Designing a nanobody against alkylmercury lyase

The target is an alkylmercury lyase from Dactylosporangium, or possibly one domain of it. The binder is a nanobody (VHH) of 115 residues, numbered sequentially along the chain rather than by an antibody scheme. All structures and outcomes here come from computation, and no affinity has been measured.

Target sequence: MGARFAVELLLVRHCPNADAARRLLTESLDALGLDVAVVERVGEFPSPTIVVAGRDVVTGDVPASGVTACRLDLPTRSQIELALQSAMQSGNVDTAAPSCGVNAPTGTQ

Starting nanobody: QVQLVESGGGLVQAGGSLRLSCAASGFTVSDNLMAWYRQAPGKEREWVAAILSLTGFTKYADSVKGRFTISRDNAKNTVYLQMNSLKPEDTAVYYCYVLDGRPYWGQGTQVTVSA

The predicted pose of the binder on its target:
């Protein structure tokens, strides 16, 4: 059974670390035999941000948006591997849409 | 310098077993994602199994699940592929792989399963 979770790469325009992050992510997916398309998005994000199953691999939290910046806390191979492992182990129920975001709590912004 | 040396391939009857070894140098196997791939004549290279660096979590292709086991011996800096219940369809060159900054490949070991 193939992967049942989304993988995203969030970038700002002209991100100097984009190619390195893309390569690391795609090589990790290939080495784990995961047939998952990487959705690239350019916008107002800390860049580069790698998102696995809705979570930033660096922070473990919902990815930040509305910030256009090169991040200093770049994704590492170990963080990507752990995020992918976690998503694979919990992927049985990843069909839920994040539609609840319209009523998100306001305390953690 | 990163090097991967595979061994343990050979000719075996269907239903038999082989254990492949991948002796690693220039890096530590437990610090890196390790995998096995295979390539049959005239076919594309196929991912077979992987073992994650930190946790030792293992993952297998559906075609080998339940028959093959990837493992590592950190003291010997070696990764293994135990292949049980072999089928003619498993005939291929088997390659050890490590992702250590970039992909590195062994030279491969031939596995031939006769009917």
């Amino acid at each position: 059974m193939g992967a049942r979770f989304a993988v995203e790469l969030l970038l700002v325009r002209h991100c100097p670390n984009a190619d390195a992050a893309r390569r690391l992510l795609t090589e990790s997916l290939d080495a784990l035999g995961l047939d998952v398309a990487v959705v690239e998005r350019v916008g107002e994000f800390p860049s580069p941000t790698i998102v696995v199953a809705g979570r930033d691999v660096v922070t473990g939290d919902v990815p930040a948006s509305g910030v256009t910046a090169c991040r200093l806390d770049l994704p590492t191979r170990s963080q990507i591997e752990l995020a992918l492992q976690s998503a694979m182990q919990s992927g049985n129920v990843d069909t839920a849409a994040p539609s609840c975001g319209v009523n998100a709590p306001t305390g953690t912004q | 310098q990163v090097q991967l040396v595979e061994s343990g391939g050979g000719l075996v009857q269907a239903g038999g077993s082989l254990r492949l070894s991948c002796a690693a140098s220039g890096f530590t196997v437990s610090d890196n994602l390790m995998a096995w791939y295979r390539q049959a004549p005239g076919k594309e290279r196929e991912w077979v199994a992987a073992i994650l660096s930190l946790t030792g979590f293992t993952k297998y292709a559906d075609s080998v699940k339940g028959r093959f086991t990837i493992s590592r011996d950190n003291a010997k800096n070696t990764v293994y592929l135990q292949m049980n219940s072999l089928k003619p369809e498993d005939t291929a060159v088997y390659y050890c792989y490590v992702l250590d900054g970039r992909p590195y490949w062994g030279q491969g070991t031939q596995v031939t399963v006769s009917a």

The site is mostly helical. One stretch of the target supplies E27, D30, A31 and L32, followed by the loop residues G33 and L34. Another supplies R77, E81, L82, Q85, M88 and Q89. The nanobody meets these with all three CDR loops and with framework residues Y37 and W47. Each trial makes one substitution in the working design, meaning the best design so far.

Trial 1. L99F puts an aromatic ring in CDR3, where the leucine rests against the target's E27 and R77. Basically, the substitution leaves predicted binding where it was. The phenylalanine lies against target L24 and E27 and hydrogen bonds to R77 through a backbone contact. Elsewhere, binder Y97 gains a hydrogen bond to E27 while binder P103 loses its contact with that residue. The gains and losses may simply cancel, and L99 stays.

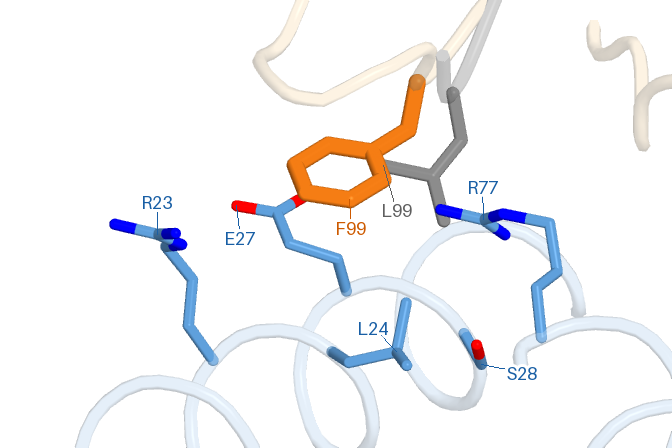
L99F beside target R23, L24, E27, S28 and R77, with the old side chain in gray, the new one in orange and the target's residues in blue. Only one of the repeated predictions is pictured each time, with dashes for its possible hydrogen bonds; the description keeps to bonds found in a majority of the models.

Trial 2. L33F enlarges a CDR1 leucine that nestles against target A31, L32 and E81. The binder with L33F is predicted to be far weaker than the working design, and it cannot be placed reliably on the target. The leucine touches both stretches of the site, so it probably occupies a snug space that a rigid ring would overfill. L33 is kept.

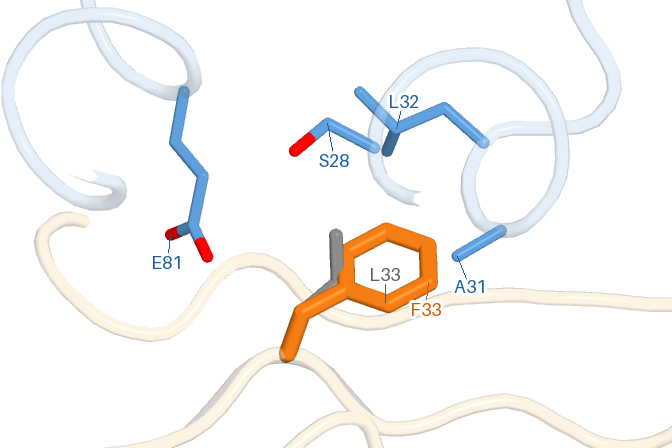
L33F laid onto the earlier design's pose, with target S28, A31, L32 and E81.

Trial 3. L52D introduces a negative charge in CDR2, replacing a leucine that contacts target L32, E81 and Q85. Predicted binding drops sharply, and no dependable model of the complex emerges. The likely cause is loss of the leucine's nonpolar surface, perhaps made worse by setting a carboxylate next to E81. The leucine stays.

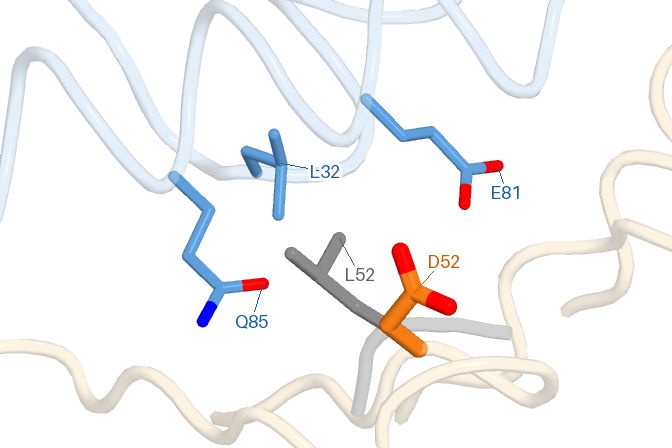
L52D laid onto the earlier design's pose, near target L32, E81 and Q85.

Trial 4. A50P changes a small CDR2 residue that sits against target L32. The predicted binding outlook is strongly negative, with the binder's position left uncertain. Proline restricts the backbone and removes an amide hydrogen, so it may distort the strand leading into CDR2. The design keeps A50.

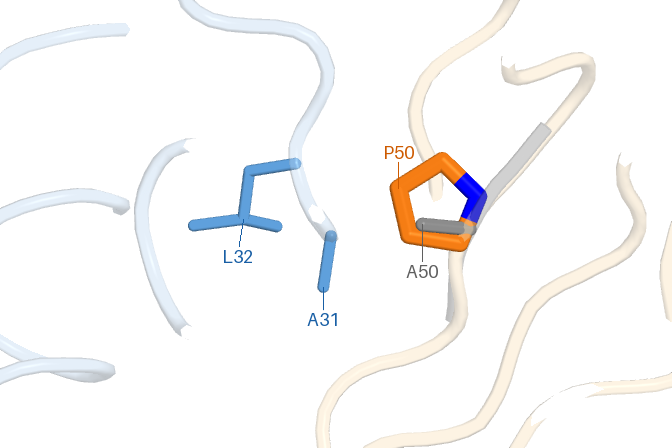
A50P with target A31 and L32.

Trial 5. L52G removes the CDR2 side chain that touches target L32, E81 and Q85. This pushes predicted binding far downward, and the model finds no convincing arrangement of the two proteins. Glycine adds no charge, so repulsion cannot be the whole story at this position. Together with L52D, the result suggests that the leucine's hydrophobic bulk matters in itself. L52 remains.

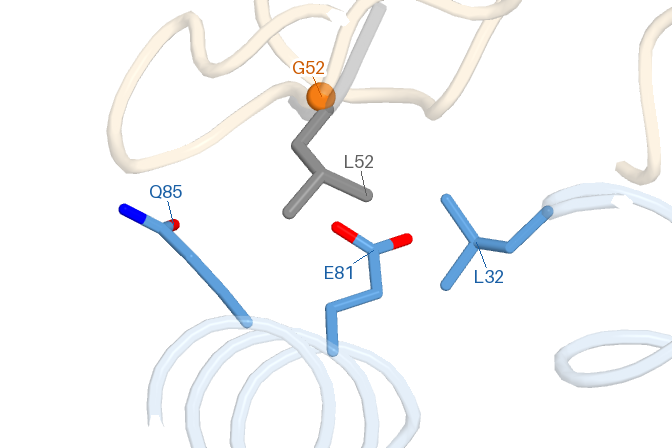
L52G laid onto the earlier design's pose, near target L32, E81 and Q85.

Trial 6. P103G swaps a rigid CDR3 proline, which leans on target E27, for flexible glycine. The binder with P103G is predicted to be comparable to the working design. The glycine only grazes E27, and binder K59 loses its contact with target L34. Neither contact seems essential in this design, but with nothing gained, the proline stays.

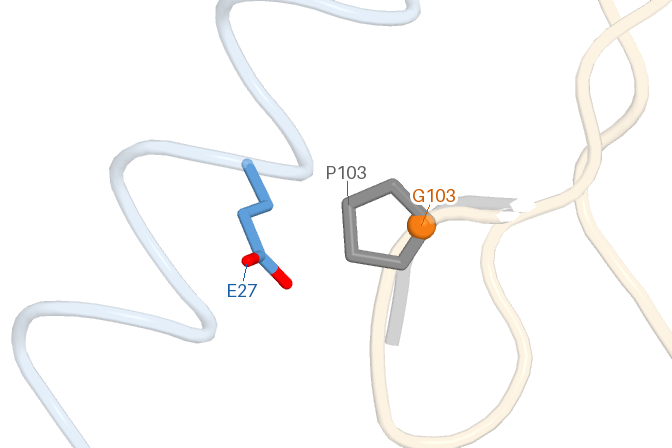
P103G next to target E27.

Trial 7. F57L trades a CDR2 aromatic ring for a smaller aliphatic side chain, where the ring lies across target Q85, M88 and Q89. Predicted binding falls a long way, leaving no trustworthy pose. Hydrophobicity alone is apparently not enough here. A broad, flat ring can cover the methionine and the neighboring glutamines in a way that leucine probably cannot, and F57 is retained.

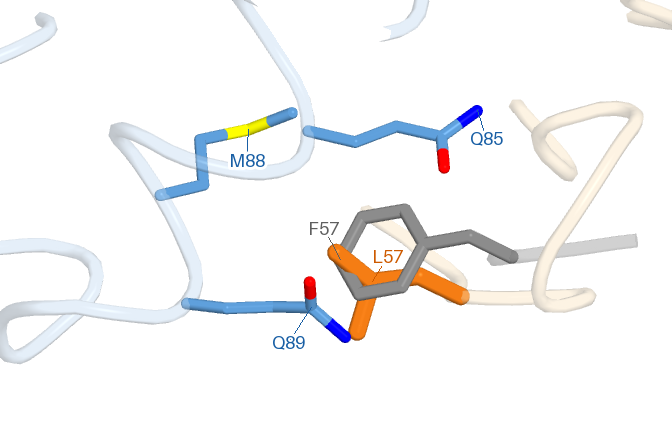
F57L with target Q85, M88 and Q89.

Trial 8. Y97L replaces a tyrosine at the base of CDR3 that presses against target A31. The outlook for predicted binding is positive. The leucine itself only brushes A31, but binder L99 now reaches that residue too. Meanwhile, the CDR1 residues D31 and N32 lose their hydrogen bonds to target R77. The contacts do not fully explain the gain, though a smaller side chain may let CDR3 settle more comfortably against the helix. Y97L joins the working design.

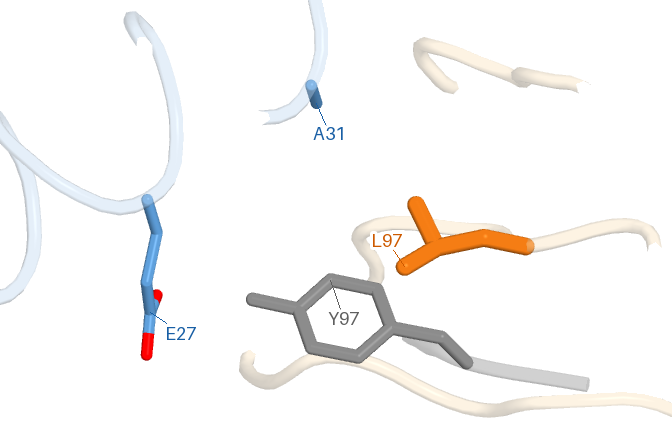
Y97L near target E27 and A31.

Trial 9. F57P puts proline in place of the CDR2 ring that covers target Q85, M88 and Q89. The substitution sends predicted binding steeply downward, and the complex can no longer be modelled with confidence. Like leucine, proline lacks the broad aromatic face, and it may also bend the backbone out of shape. The phenylalanine stays.

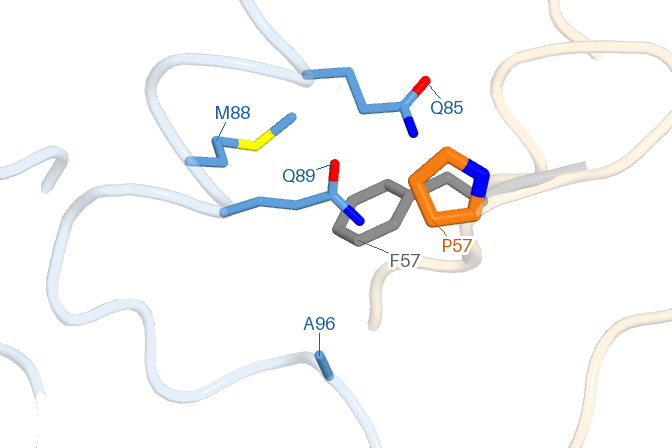
F57P laid onto the earlier design's pose, with target Q85, M88, Q89 and A96.

Trial 10. L97I exchanges the new CDR3 leucine, in light contact with target A31, for its isomer. The binder with L97I is predicted to be weaker than the working design. The isoleucine makes no lasting contact with the target. Because the two side chains are the same size, shape is the likely difference: isoleucine branches closer to the backbone and may support the loop less well. L97 is kept.

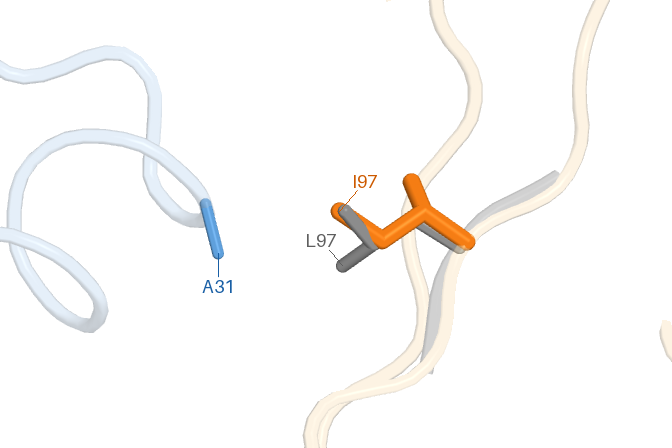
L97I beside target A31.

Trial 11. F57E places a charged side chain where the binder's phenylalanine meets target Q85, M88 and Q89. Predicted binding goes down heavily, with no reliable placement of the nanobody. Glutamate could in principle hydrogen bond to the glutamines, but that would probably do little to replace the ring's packing, and a carboxylate is a poor partner for methionine. F57 remains.

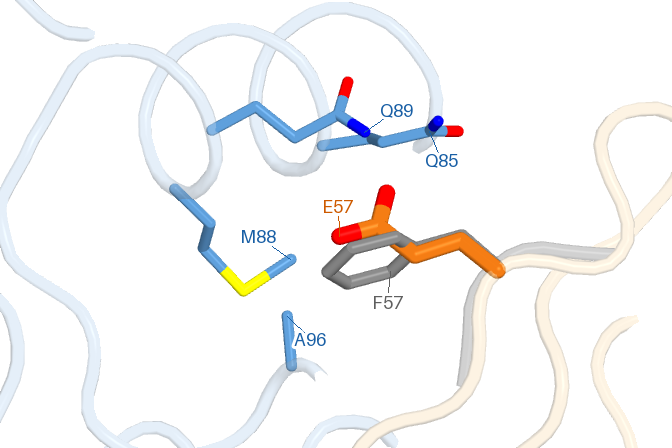
F57E laid onto the earlier design's pose, with target Q85, M88, Q89 and A96.

Trial 12. L54A shortens a CDR2 leucine that touches target L82 in the starting model but has no consistent target contact in the working design. The predicted outlook is very poor, and the bound pose becomes uncertain. The contacts do not account for so large an effect. The leucine may help shape CDR2, or shield L82 more than this one model shows. It stays in the design.

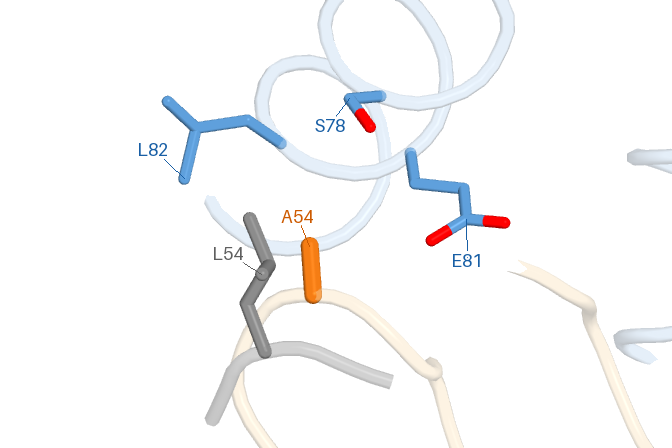
L54A near target S78, E81 and L82.

Trial 13. L99W brings the largest aromatic side chain to a CDR3 position that now contacts target E27, A31 and R77. It drives predicted binding far lower, and no credible complex results. Phenylalanine was tolerated here, so there may be room for a single ring but not for tryptophan's fused pair. That earlier trial still had Y97, however, so the comparison is imperfect. L99 is retained.

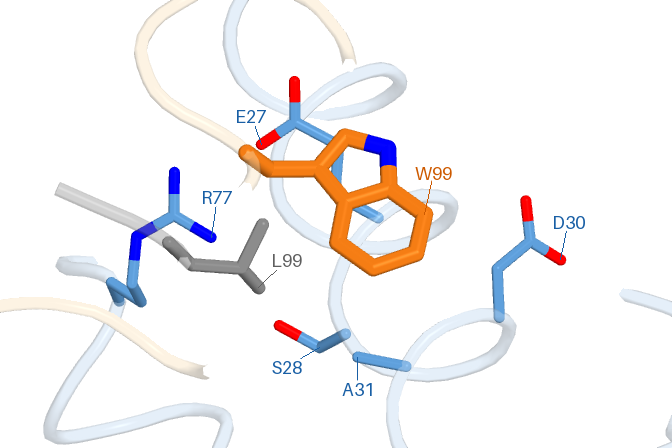
L99W among target E27, S28, D30, A31 and R77.

Trial 14. P103G returns, this time in the design carrying Y97L, where the binder's proline still rests on target E27. The variant is predicted to be much weaker than the working design, and its position on the target is unresolved. The same substitution was neutral in trial 6, and only residue 97 differs between the two backgrounds. Perhaps CDR3 depends more on the proline's stiffness once the bulky tyrosine is gone. P103 stays.

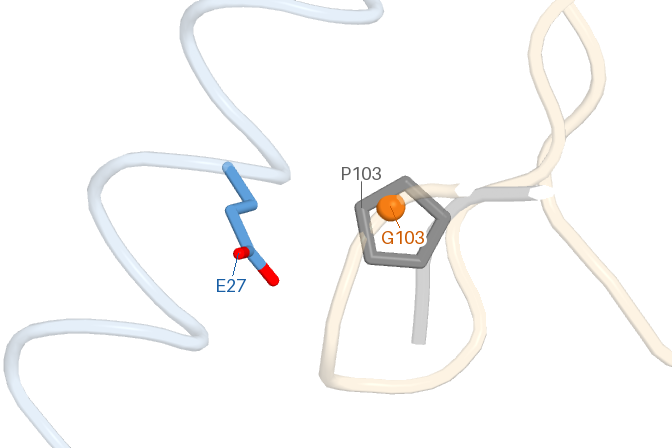
P103G in the Y97L background, next to target E27.

Trial 15. G101D adds an acidic side chain to CDR3, at a glycine that only skims target R77. Predicted binding goes up. D101 makes a backbone hydrogen bond with target R23, and its binder neighbor D100 gains one with R77. In CDR2, L52 loses contact with target L32, S53 loses hydrogen bonding to E81, and K59 no longer touches L34. Since the new bonds involve backbone, the aspartate may work by settling the loop's shape, with its negative charge also suiting the nearby arginines. G101D is carried forward.

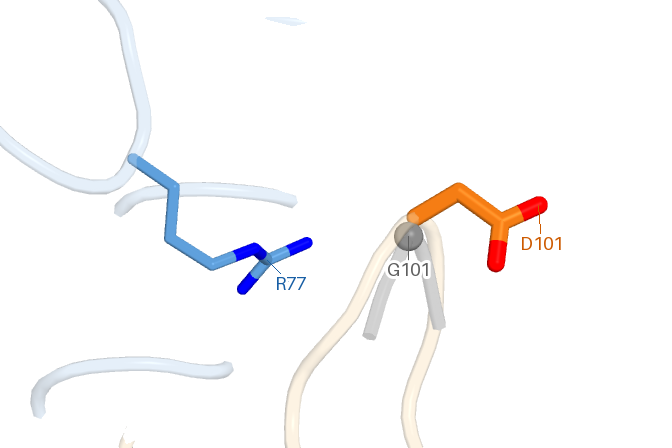
G101D with target R77.

Trial 16. L52K offers a positive charge at the CDR2 position whose leucine now lies against target E81 and Q85. The predicted binding outlook is strongly unfavorable, and the model cannot settle on a pose. A salt bridge to E81 looks plausible on paper, yet lysine fares as badly as aspartate and glycine did. All three results fit a position that needs a compact, nonpolar side chain. L52 is kept.

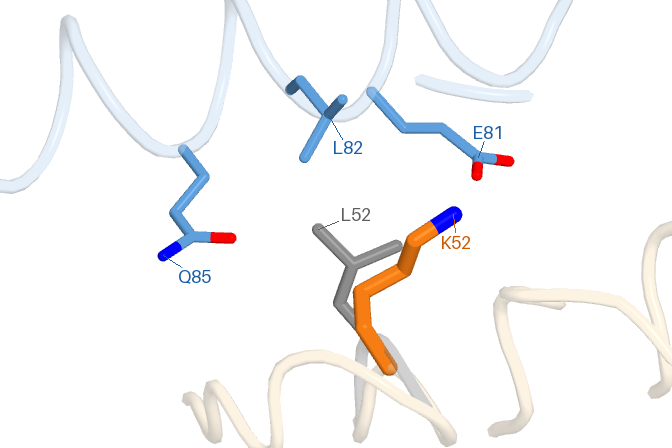
L52K laid onto the earlier design's pose, near target E81, L82 and Q85.

Trial 17. F57N puts a small, neutral amide in place of the binder ring spanning target Q85, M88 and Q89. This pushes predicted binding downward, though the complex keeps a defined pose. The asparagine makes only glancing contact with Q85 and Q89 and none with M88. Binder L52 regains target L32 and S53 hydrogen bonds to E81 again, while D101 loses its bond to R23. Lost ring packing is again the likely cause. The drop is milder than with leucine, proline or glutamate, which could reflect asparagine itself or the G101D background. F57 stays.

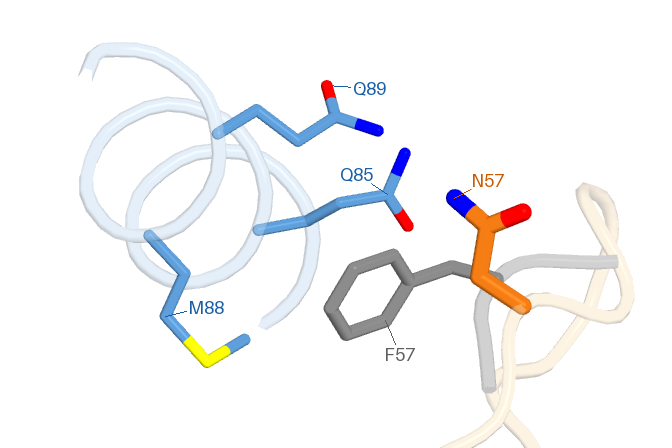
F57N with target Q85, M88 and Q89.

The best design overall is Y97L/G101D. It is predicted to bind far better than the starting nanobody, and its interface is modelled with confidence.

Final nanobody: QVQLVESGGGLVQAGGSLRLSCAASGFTVSDNLMAWYRQAPGKEREWVAAILSLTGFTKYADSVKGRFTISRDNAKNTVYLQMNSLKPEDTAVYYCLVLDDRPYWGQGTQVTVSA

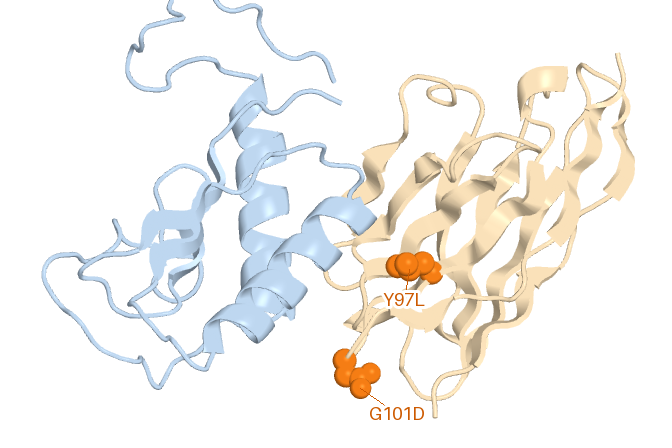
The whole final complex, with the target in pale blue, the binder in pale orange and the side chains that differ from the start as orange spheres.

The predictions favor a closely fitted nonpolar center around target A31, L32, E81 and Q85, supplied by binder L33, A50 and L52. They also favor an aromatic ring at binder position 57, over Q85, M88 and Q89, and leucine at 54, which touches target L82 in the final model. Around these, binder Y37 hydrogen bonds to target D30, W47 to the A31 backbone, T55 to Q85, and K59 to the backbone of L32 and G33. Those binder residues were never varied, so their importance is untested.

In CDR3, the predictions favor leucine over tyrosine or isoleucine at 97, a moderately sized hydrophobic residue at 99, and aspartate at 101, close to the target's arginines. Proline at 103 matters once L97 is present. They disfavor phenylalanine at 33, tryptophan at 99, proline at 50, charge or glycine at 52, alanine at 54, and every tested replacement for the ring at 57.